# Design review: a minibinder against a DinB-like protein

The binder covers a largely helical surface of a DinB-like domain-containing protein from Flavobacteriia. Aromatic and aliphatic patches lie among lysines and glutamates, and an extended loop runs through the site. The 71-residue minibinder meets this surface with four helices and their connecting loops. The structures here are predictions, and every binding outcome is inferred from them rather than measured.

Target sequence: MEEQIYYLGLIRKNIINELENHSLQQLLYIPVGFKNNIFWNAAHVLATQQLIMYYLTETKMYVDKSFIERYKKGTIGTTEMSEKEVEELIEVLEQTPKLLYKDYRSEKLAYYKPYSTSFGAKLESIEDAIQFNNIHEGIHFGYILALKKNIPF

Starting binder sequence: QEEDDDGDIHARYMREARRGEVKNSSEELLADIDPSLSPFSRLRIVARRENENGLSPKELEEIERFFNGRR

Computed backbone of the complex, before any changes:
């Protein structure tokens, strides 16, 4: 299990690298044919990770309802954000795998409310959720790379 | 748009949260943080507080080494 938590750390470093290597204008740009931007995808992986690991374990999430509502599936990427807010998201993206490592080792996440994803994964434990989440964050990292190719500046 | 199906979990959470039915909701973690701060500033404060809560300096260093690779 620790190896999969380590891989979450790796995908987060890659997502953070894309946030750090683009201007604010690039991060917020929504290319023709897309409904979101690089920033939205980075915030969305955080929202989903918190739901499947903390909400479904009946443990306090580190994000609130308004954050989930803003970055849940089907929302449109925002075009208004400050460089300070990008910096703050980067820090939270870096910290939340560390919080997962701590919380997993302390056995805080032992209860799990079963959840069937439309991806075909059935989540019945925190271990299932960690494994699925790595796939999910990888999908959104791939989407970030596609968005990147469609930014004309 | 090749999305996973995380929309069901988001919708499920939003319905329960609007009804006040979420067990161990995050509202307690946010209760003493200035609500005039940006949403991301508030999350940053929570993440820093919870990451350092209940851990010795050695334990925090161990976590850092774990994520920064083994050698």
């Amino acid at each position: 299990m620790e190896e999969q938590i380590y891989y979450l750390g790796l995908i987060r470093k890659n997502i953070i690298n894309e946030l750090e290597n683009h201007s604010l204008q690039q991060l917020l740009y929504i290319p023709v044919g897309f409904k979101n931007n690089i920033f939205w995808n980075a915030a969305h992986v955080l929202a989903t990770q918190q739901l499947i690991m903390y909400y479904l374990t009946e443990t306090k999430m580190y994000v609130d309802k308004s954050f989930i509502e803003r970055y849940k599936k089907g929302t449109i990427g925002t075009t208004e954000m400050s460089e300070k807010e990008v910096e703050e998201l980067i820090e939270v993206l870096e910290q939340t795998p560390k919080l997962l490592y701590k919380d997993y080792r302390s056995e805080k996440l032992a209860y799990y409310k079963p959840y069937s994803t439309s991806f075909g994964a059935k989540l019945e434990s925190i271990e299932d959720a960690i494994q699925f989440n790595n796939i999910h964050e990888g999908i959104h990292f791939g989407y970030i790379l596609a968005l990147k190719k469609n930014i004309p500046f | 748009q090749e999305e996973d199906d995380d929309g069901d979990i988001h919708a499920r959470y939003m319905r329960e949260a609007r009804r006040g039915e979420v067990k161990n909701s995050s509202e307690e973690l946010l209760a003493d943080i200035d609500p005039s701060l940006s949403p991301f500033s508030r999350l940053r404060i929570v993440a820093r507080r919870e990451n350092e809560n209940g851990l010795s300096p050695k334990e925090l260093e161990e976590i850092e080494r774990f994520f920064n690779g083994r050698r």

Each variant is compared with the working design, the best-ranked sequence up to that point. Substitutions and numbered helices belong to the binder, and the residues they contact belong to the target.

## The extended target loop and its neighbors

L43R replaces a leucine in helix 3 that rests against target Val63 and Phe67. This variant is predicted to bind more weakly than the starting design. Arginine keeps both contacts and reaches Tyr62, but it probably pays a price for bringing a charge into a hydrophobic patch.

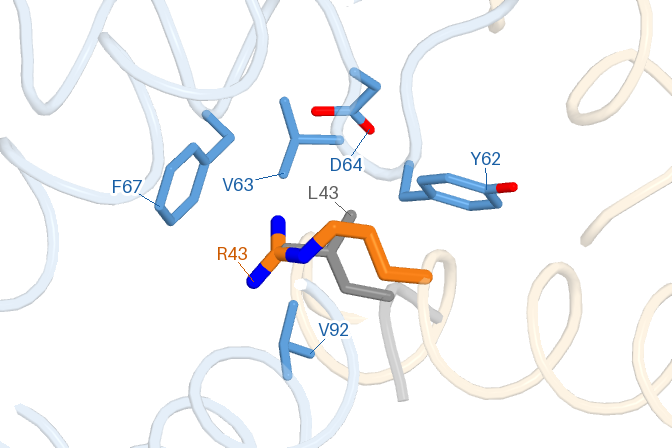
L43R beside target Tyr62, Val63 and Phe67, with the old side chain gray, the new one orange and target residues blue. Dashes in these pictures mark polar contacts in a single prediction; the text counts only contacts that most of the models share.

N24E changes a binder loop asparagine that hydrogen bonds to the backbone of target Glu58. The modelled hold is neither tighter nor looser. Glutamate lies along Glu58, Thr59 and Lys60, which may offset the lost bond, and the starting design stays in place.

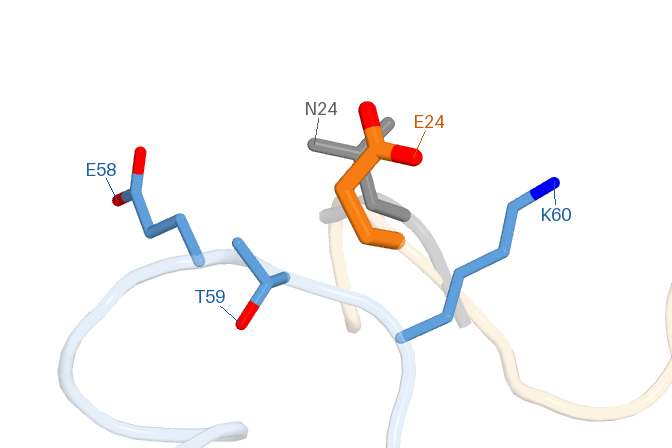
N24E alongside target Glu58, Thr59 and Lys60.

N24A removes the same amide from beside the Glu58 backbone, leaving a methyl group. Predicted binding improves, and this becomes the working design. Alanine sits against target Thr59 and Lys60. A small side chain may settle more easily here, though the contacts offer no clear explanation.

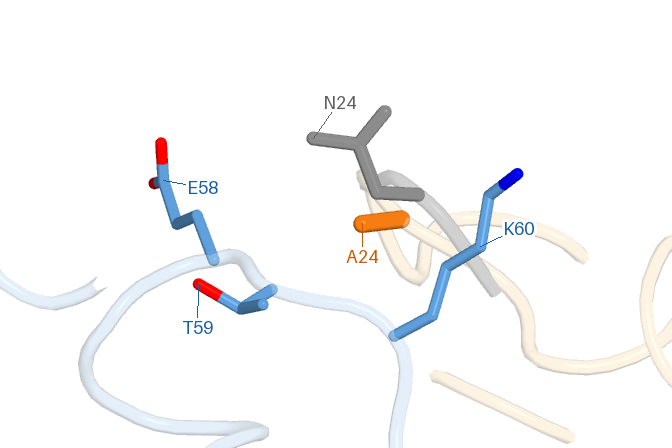
N24A alongside target Glu58, Thr59 and Lys60.

L30F puts an aromatic ring in helix 2, where leucine touches target Asp64. Predicted affinity improves greatly, and the substitution is carried forward. Phenylalanine spans Tyr62, Val63 and Asp64, while binder Ser26 gains contact with target Met61. The broad ring probably covers nonpolar loop surface that leucine leaves exposed.

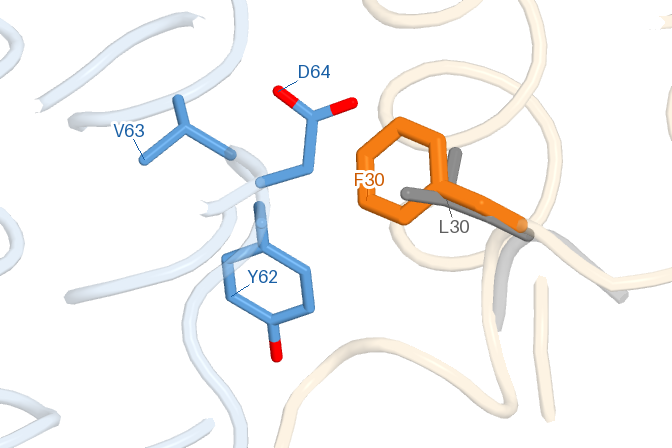
L30F against target Tyr62, Val63 and Asp64.

## The pocket under helix 3 and the surrounding contacts

F40I alters a helix 3 phenylalanine nestled among target Phe39, Phe67, Tyr71, Met81, Glu85, Glu88 and Leu89. In the model, the variant appears worse at binding and is set aside. Isoleucine retains these neighbors except Glu85, and binder Ser38 switches its hydrogen bond from Glu88 to Glu85. The smaller, branched side chain may fill the pocket less well in this design.

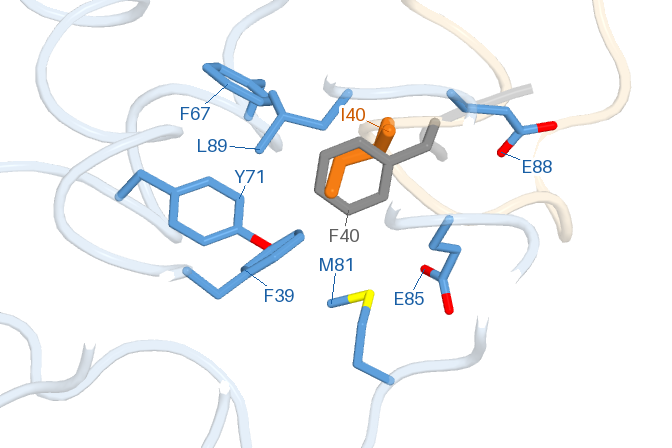
F40I among target Phe39, Phe67, Tyr71, Met81 and Leu89.

A24N restores the original residue in the binder loop, where alanine now touches only target Thr59. The change is likely neutral for predicted binding, so alanine stays. Asparagine keeps that contact and recovers the bond to the Glu58 backbone. Alanine's earlier advantage seems to depend on context, since it is not evident with binder Phe30 present.

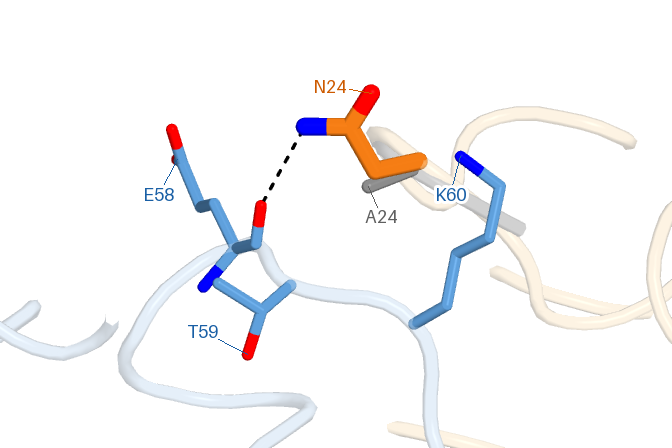
A24N near target Glu58, Thr59 and Lys60.

E16R, S25N, F40V and N51M come together. Binder Glu16 hydrogen bonds to target Tyr55 and pairs with Lys113, Ser25 grazes Lys60, Phe40 fills the pocket, and Asn51 touches Leu99. The combination is predicted to bind more weakly than the working design.

Binder Arg16 places a positive charge near target Lys113, Asn25 remains peripheral, and Val40 keeps only Phe67, Glu88 and Leu89. Binder Met51 reaches Gln95, Lys98 and Leu99. Charge repulsion and an underfilled pocket are both plausible costs, but this variant cannot separate them.

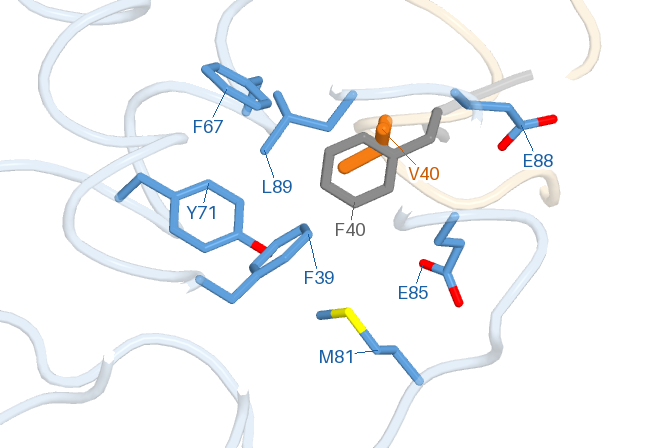
F40V among target Phe39, Phe67, Tyr71, Glu88 and Leu89.

## The far end of helix 3 and helix 4

N51M alone replaces the asparagine lying against target Leu99. The computed hold is about the same, and the substitution is not kept. Methionine adds contact with Lys98 while binder Leu29 loses target Tyr62, so gains and losses may cancel.

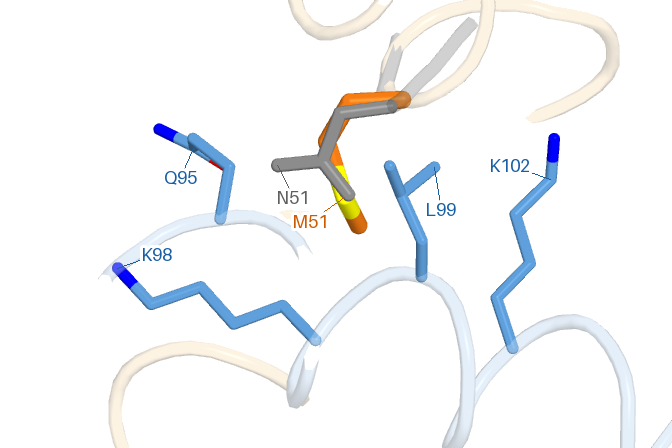
N51M near target Gln95, Lys98, Leu99 and Lys102.

E50M changes a helix 3 glutamate that leans on target Tyr62 and makes a backbone hydrogen bond to Lys102. Predicted binding weakens. Methionine preserves both interactions, so the contacts do not explain the result. Losing a negative charge near the target's lysines is one possibility.

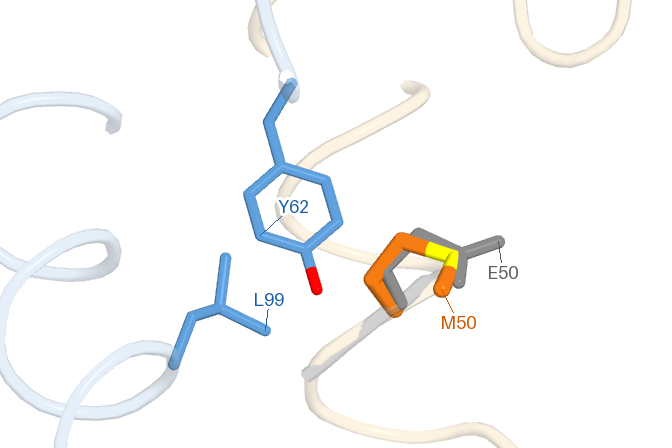
E50M beside target Tyr62 and Leu99.

E62Y replaces the helix 4 glutamate that forms a salt bridge with target Arg105. Predicted affinity is essentially unaltered. The tyrosine meets target Tyr101 instead, apparently trading an ion pair for packing of similar value.

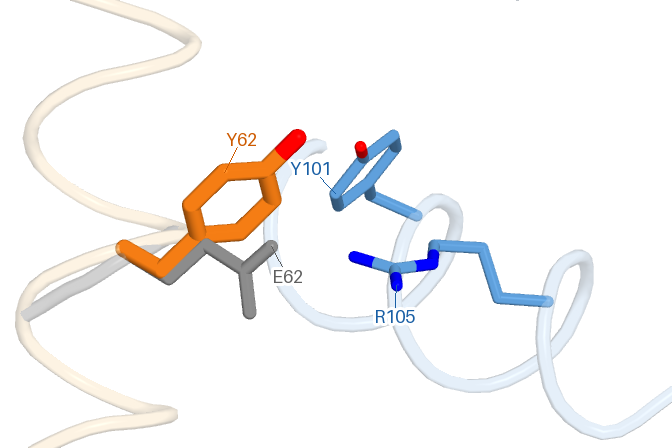
E62Y near target Tyr101 and Arg105.

N68Q lengthens a helix 4 side chain that only brushes target Lys13. The modelled binder appears no better or worse. Glutamine stays just as marginal, suggesting that neither amide contributes much.

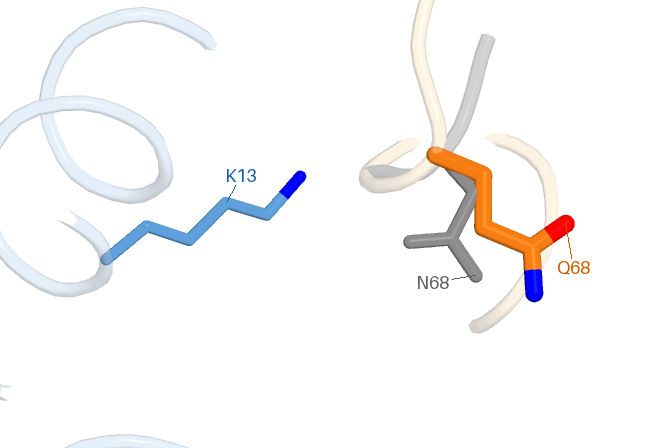
N68Q near target Lys13.

## The target surface around Tyr62 and Leu99

F30M exchanges the ring covering target Tyr62, Val63 and Asp64 for a flexible chain. This is predicted to be detrimental to binding. Methionine loses Tyr62, and binder Ser26 no longer touches target Met61. With leucine also ranking below phenylalanine, the position appears to need the ring's shape as well as its hydrophobicity.

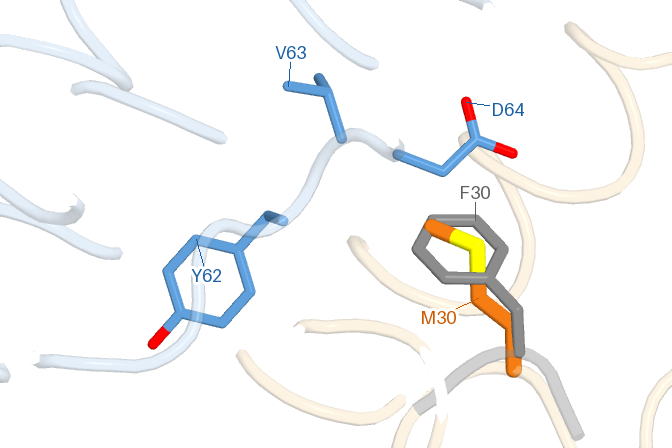
F30M against target Tyr62, Val63 and Asp64.

N51D turns the amide next to target Leu99 into a carboxylate. The variant is expected to bind more weakly than the working design. Aspartate makes only glancing contact with Lys98, Leu99 and Lys102, and binder Asn53 loses a backbone hydrogen bond to Lys102. No salt bridge forms despite the nearby lysines, so the cost of placing a charge beside leucine probably goes unrepaid.

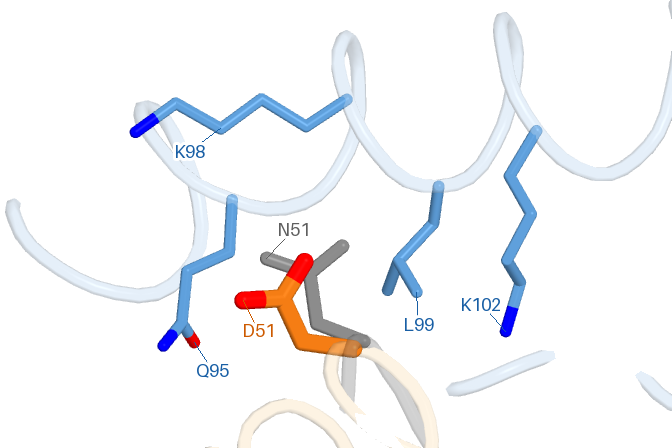
N51D near target Gln95, Lys98, Leu99 and Lys102.

N53M alters the helix 3 residue whose backbone bonds to target Lys102. The predicted hold neither tightens nor loosens. Methionine keeps the bond, which presumably depends little on the side chain.

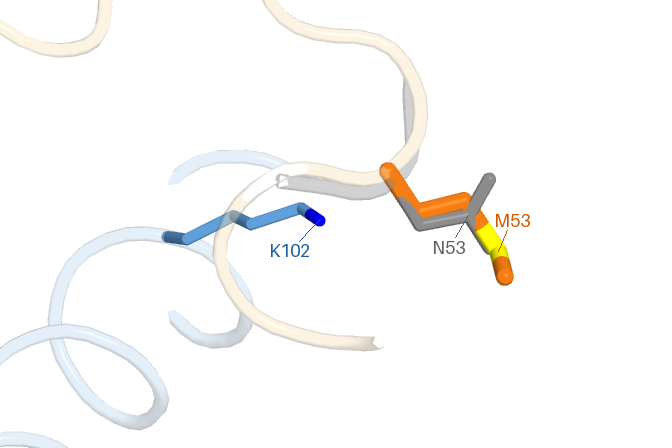
N53M beside target Lys102.

## Packing along helices 1 to 3

P39K replaces a proline at the start of helix 3 that skims target Glu85. Computed binding is about unchanged. Lysine touches Ser66 but finds no salt bridge, consistent with a tolerant position at the rim.

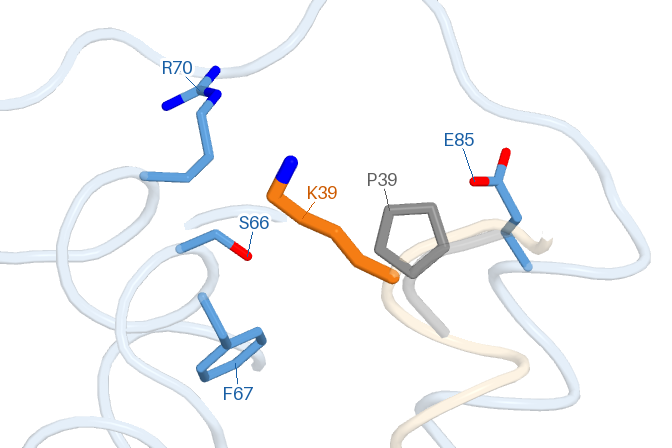
P39K near target Ser66, Phe67, Arg70 and Glu85.

I9V shortens a helix 1 side chain set among target Leu51, Tyr55, Leu56 and Tyr115. Predicted affinity stays level. Valine keeps all these neighbors and the backbone hydrogen bond to Tyr115, so either branched residue seems sufficient.

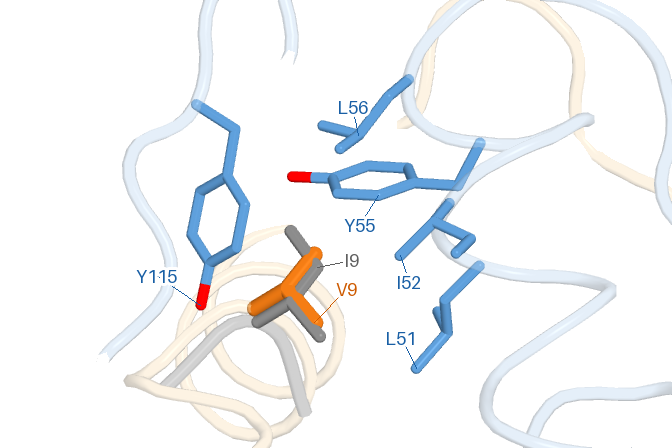
I9V among target Leu51, Tyr55, Leu56 and Tyr115.

L29F enlarges a helix 2 leucine that lies against target Lys60 and Tyr62. In the model, binding appears no better or worse. The ring adds Met61, but leucine may already supply the useful packing. The working design still carries only N24A and L30F.

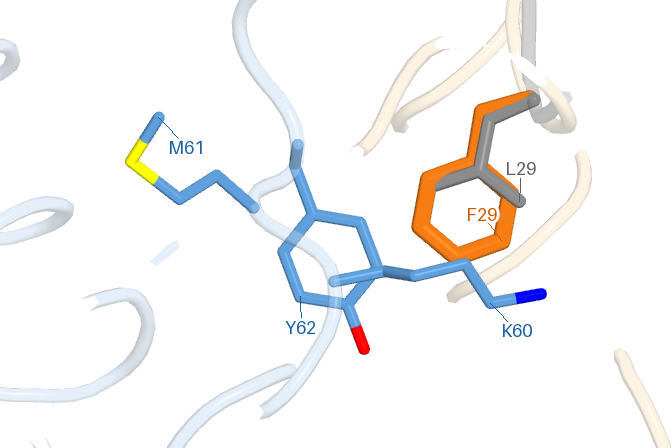
L29F against target Lys60, Met61 and Tyr62.

## The face of helix 3 and the flanking helices

F40I, L43A, A47V and N51M reshape successive turns of helix 3. Binder Phe40 occupies the pocket, Leu43 contacts target Val63 and Phe67, Ala47 scarcely reaches Val92, Gln95 and Leu99, and Asn51 touches Leu99. The set is predicted to benefit binding and becomes the working design.

Binder Ile40 keeps most of the pocket contacts, and Ala43 retains Val63. Binder Val47 now presses against Gln95 and Leu99, while Met51 covers both of these and Lys98. Since F40I alone ranks worse and N51M alone is neutral, the gain seems to involve L43A, A47V or their interplay with the others. Less bulk early in the helix and more later may seat it better, but no single substitution can take the credit.

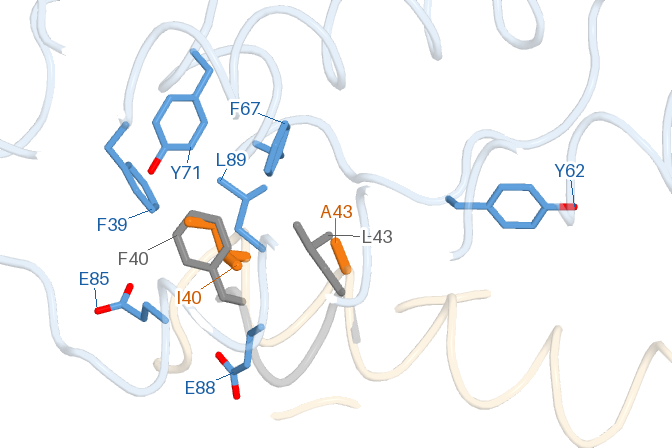
F40I and L43A near target Phe39, Tyr62, Phe67, Tyr71 and Leu89.

Y13M, K23Y, M51T and F67Y are spread across the interface. Binder Tyr13 lies among target Leu51, Tyr55, Met61, Lys65 and Ile68, and binder Lys23 pairs with Glu58. Binder Met51 covers Gln95, Lys98 and Leu99, while binder Phe67 fits against Ile5, Gly9, Pro97, Lys98 and Tyr101. This variant is predicted to bind far more weakly than the working design.

Binder Met13 loses Met61 and Ile68, Tyr23 touches Glu58 without a salt bridge, and Thr51 loses Lys98. Binder Tyr67 adds contact with Tyr6 and a hydrogen bond to the Pro97 backbone. Lost packing and charge pairing could explain the drop, and burying a hydroxyl may also cost something, but none of these effects is isolated.

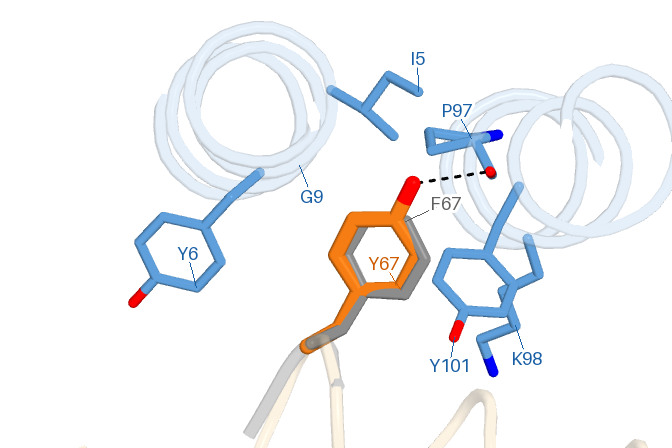
F67Y among target Ile5, Tyr6, Gly9, Pro97, Lys98 and Tyr101.

## The whole interface

The best design carries N24A, L30F, F40I, L43A, A47V and N51M. It is predicted to bind far better than the starting design, and its interface is modelled with confidence.

Final binder sequence: QEEDDDGDIHARYMREARRGEVKASSEELFADIDPSLSPISRARIVVRREMENGLSPKELEEIERFFNGRR

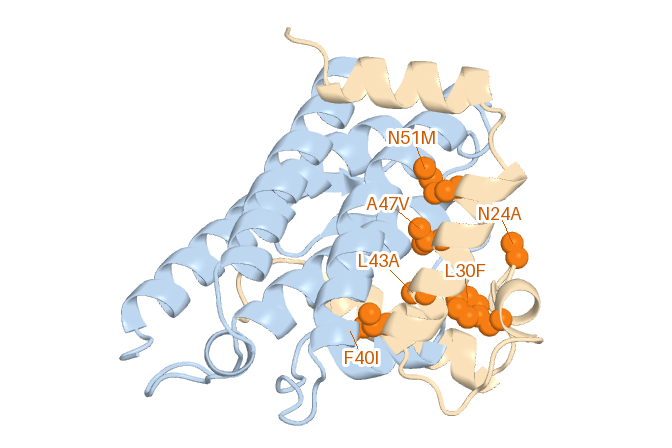
The final complex, with the target pale blue, the binder pale orange and side chains that differ from the start as orange spheres.

The predictions most clearly favor phenylalanine at binder position 30, covering target Tyr62, Val63 and Asp64. Along helix 3 they favor a nonpolar face of Ile40, Ala43, Val47 and Met51, best treated as a set. Without the accompanying changes, phenylalanine is preferred at position 40. Glutamate outranks methionine at 50, while alanine at 24 helps only in some contexts.

The best model also retains a branched hydrophobic residue at binder position 9, aromatic rings at 13 and 67, and salt bridges from binder Glu16 to target Lys113 and from binder Lys23 to target Glu58. Those rings and charges are changed only in groups, so their individual worth is uncertain. Positions 9, 29, 39, 53, 62 and 68 tolerate the substitutions tried without a predicted gain.

The predictions argue against arginine at 43, aspartate at 51, removing the ring at 30 and shrinking position 40 on its own. More tentatively, they disfavor a positive charge facing target Lys113.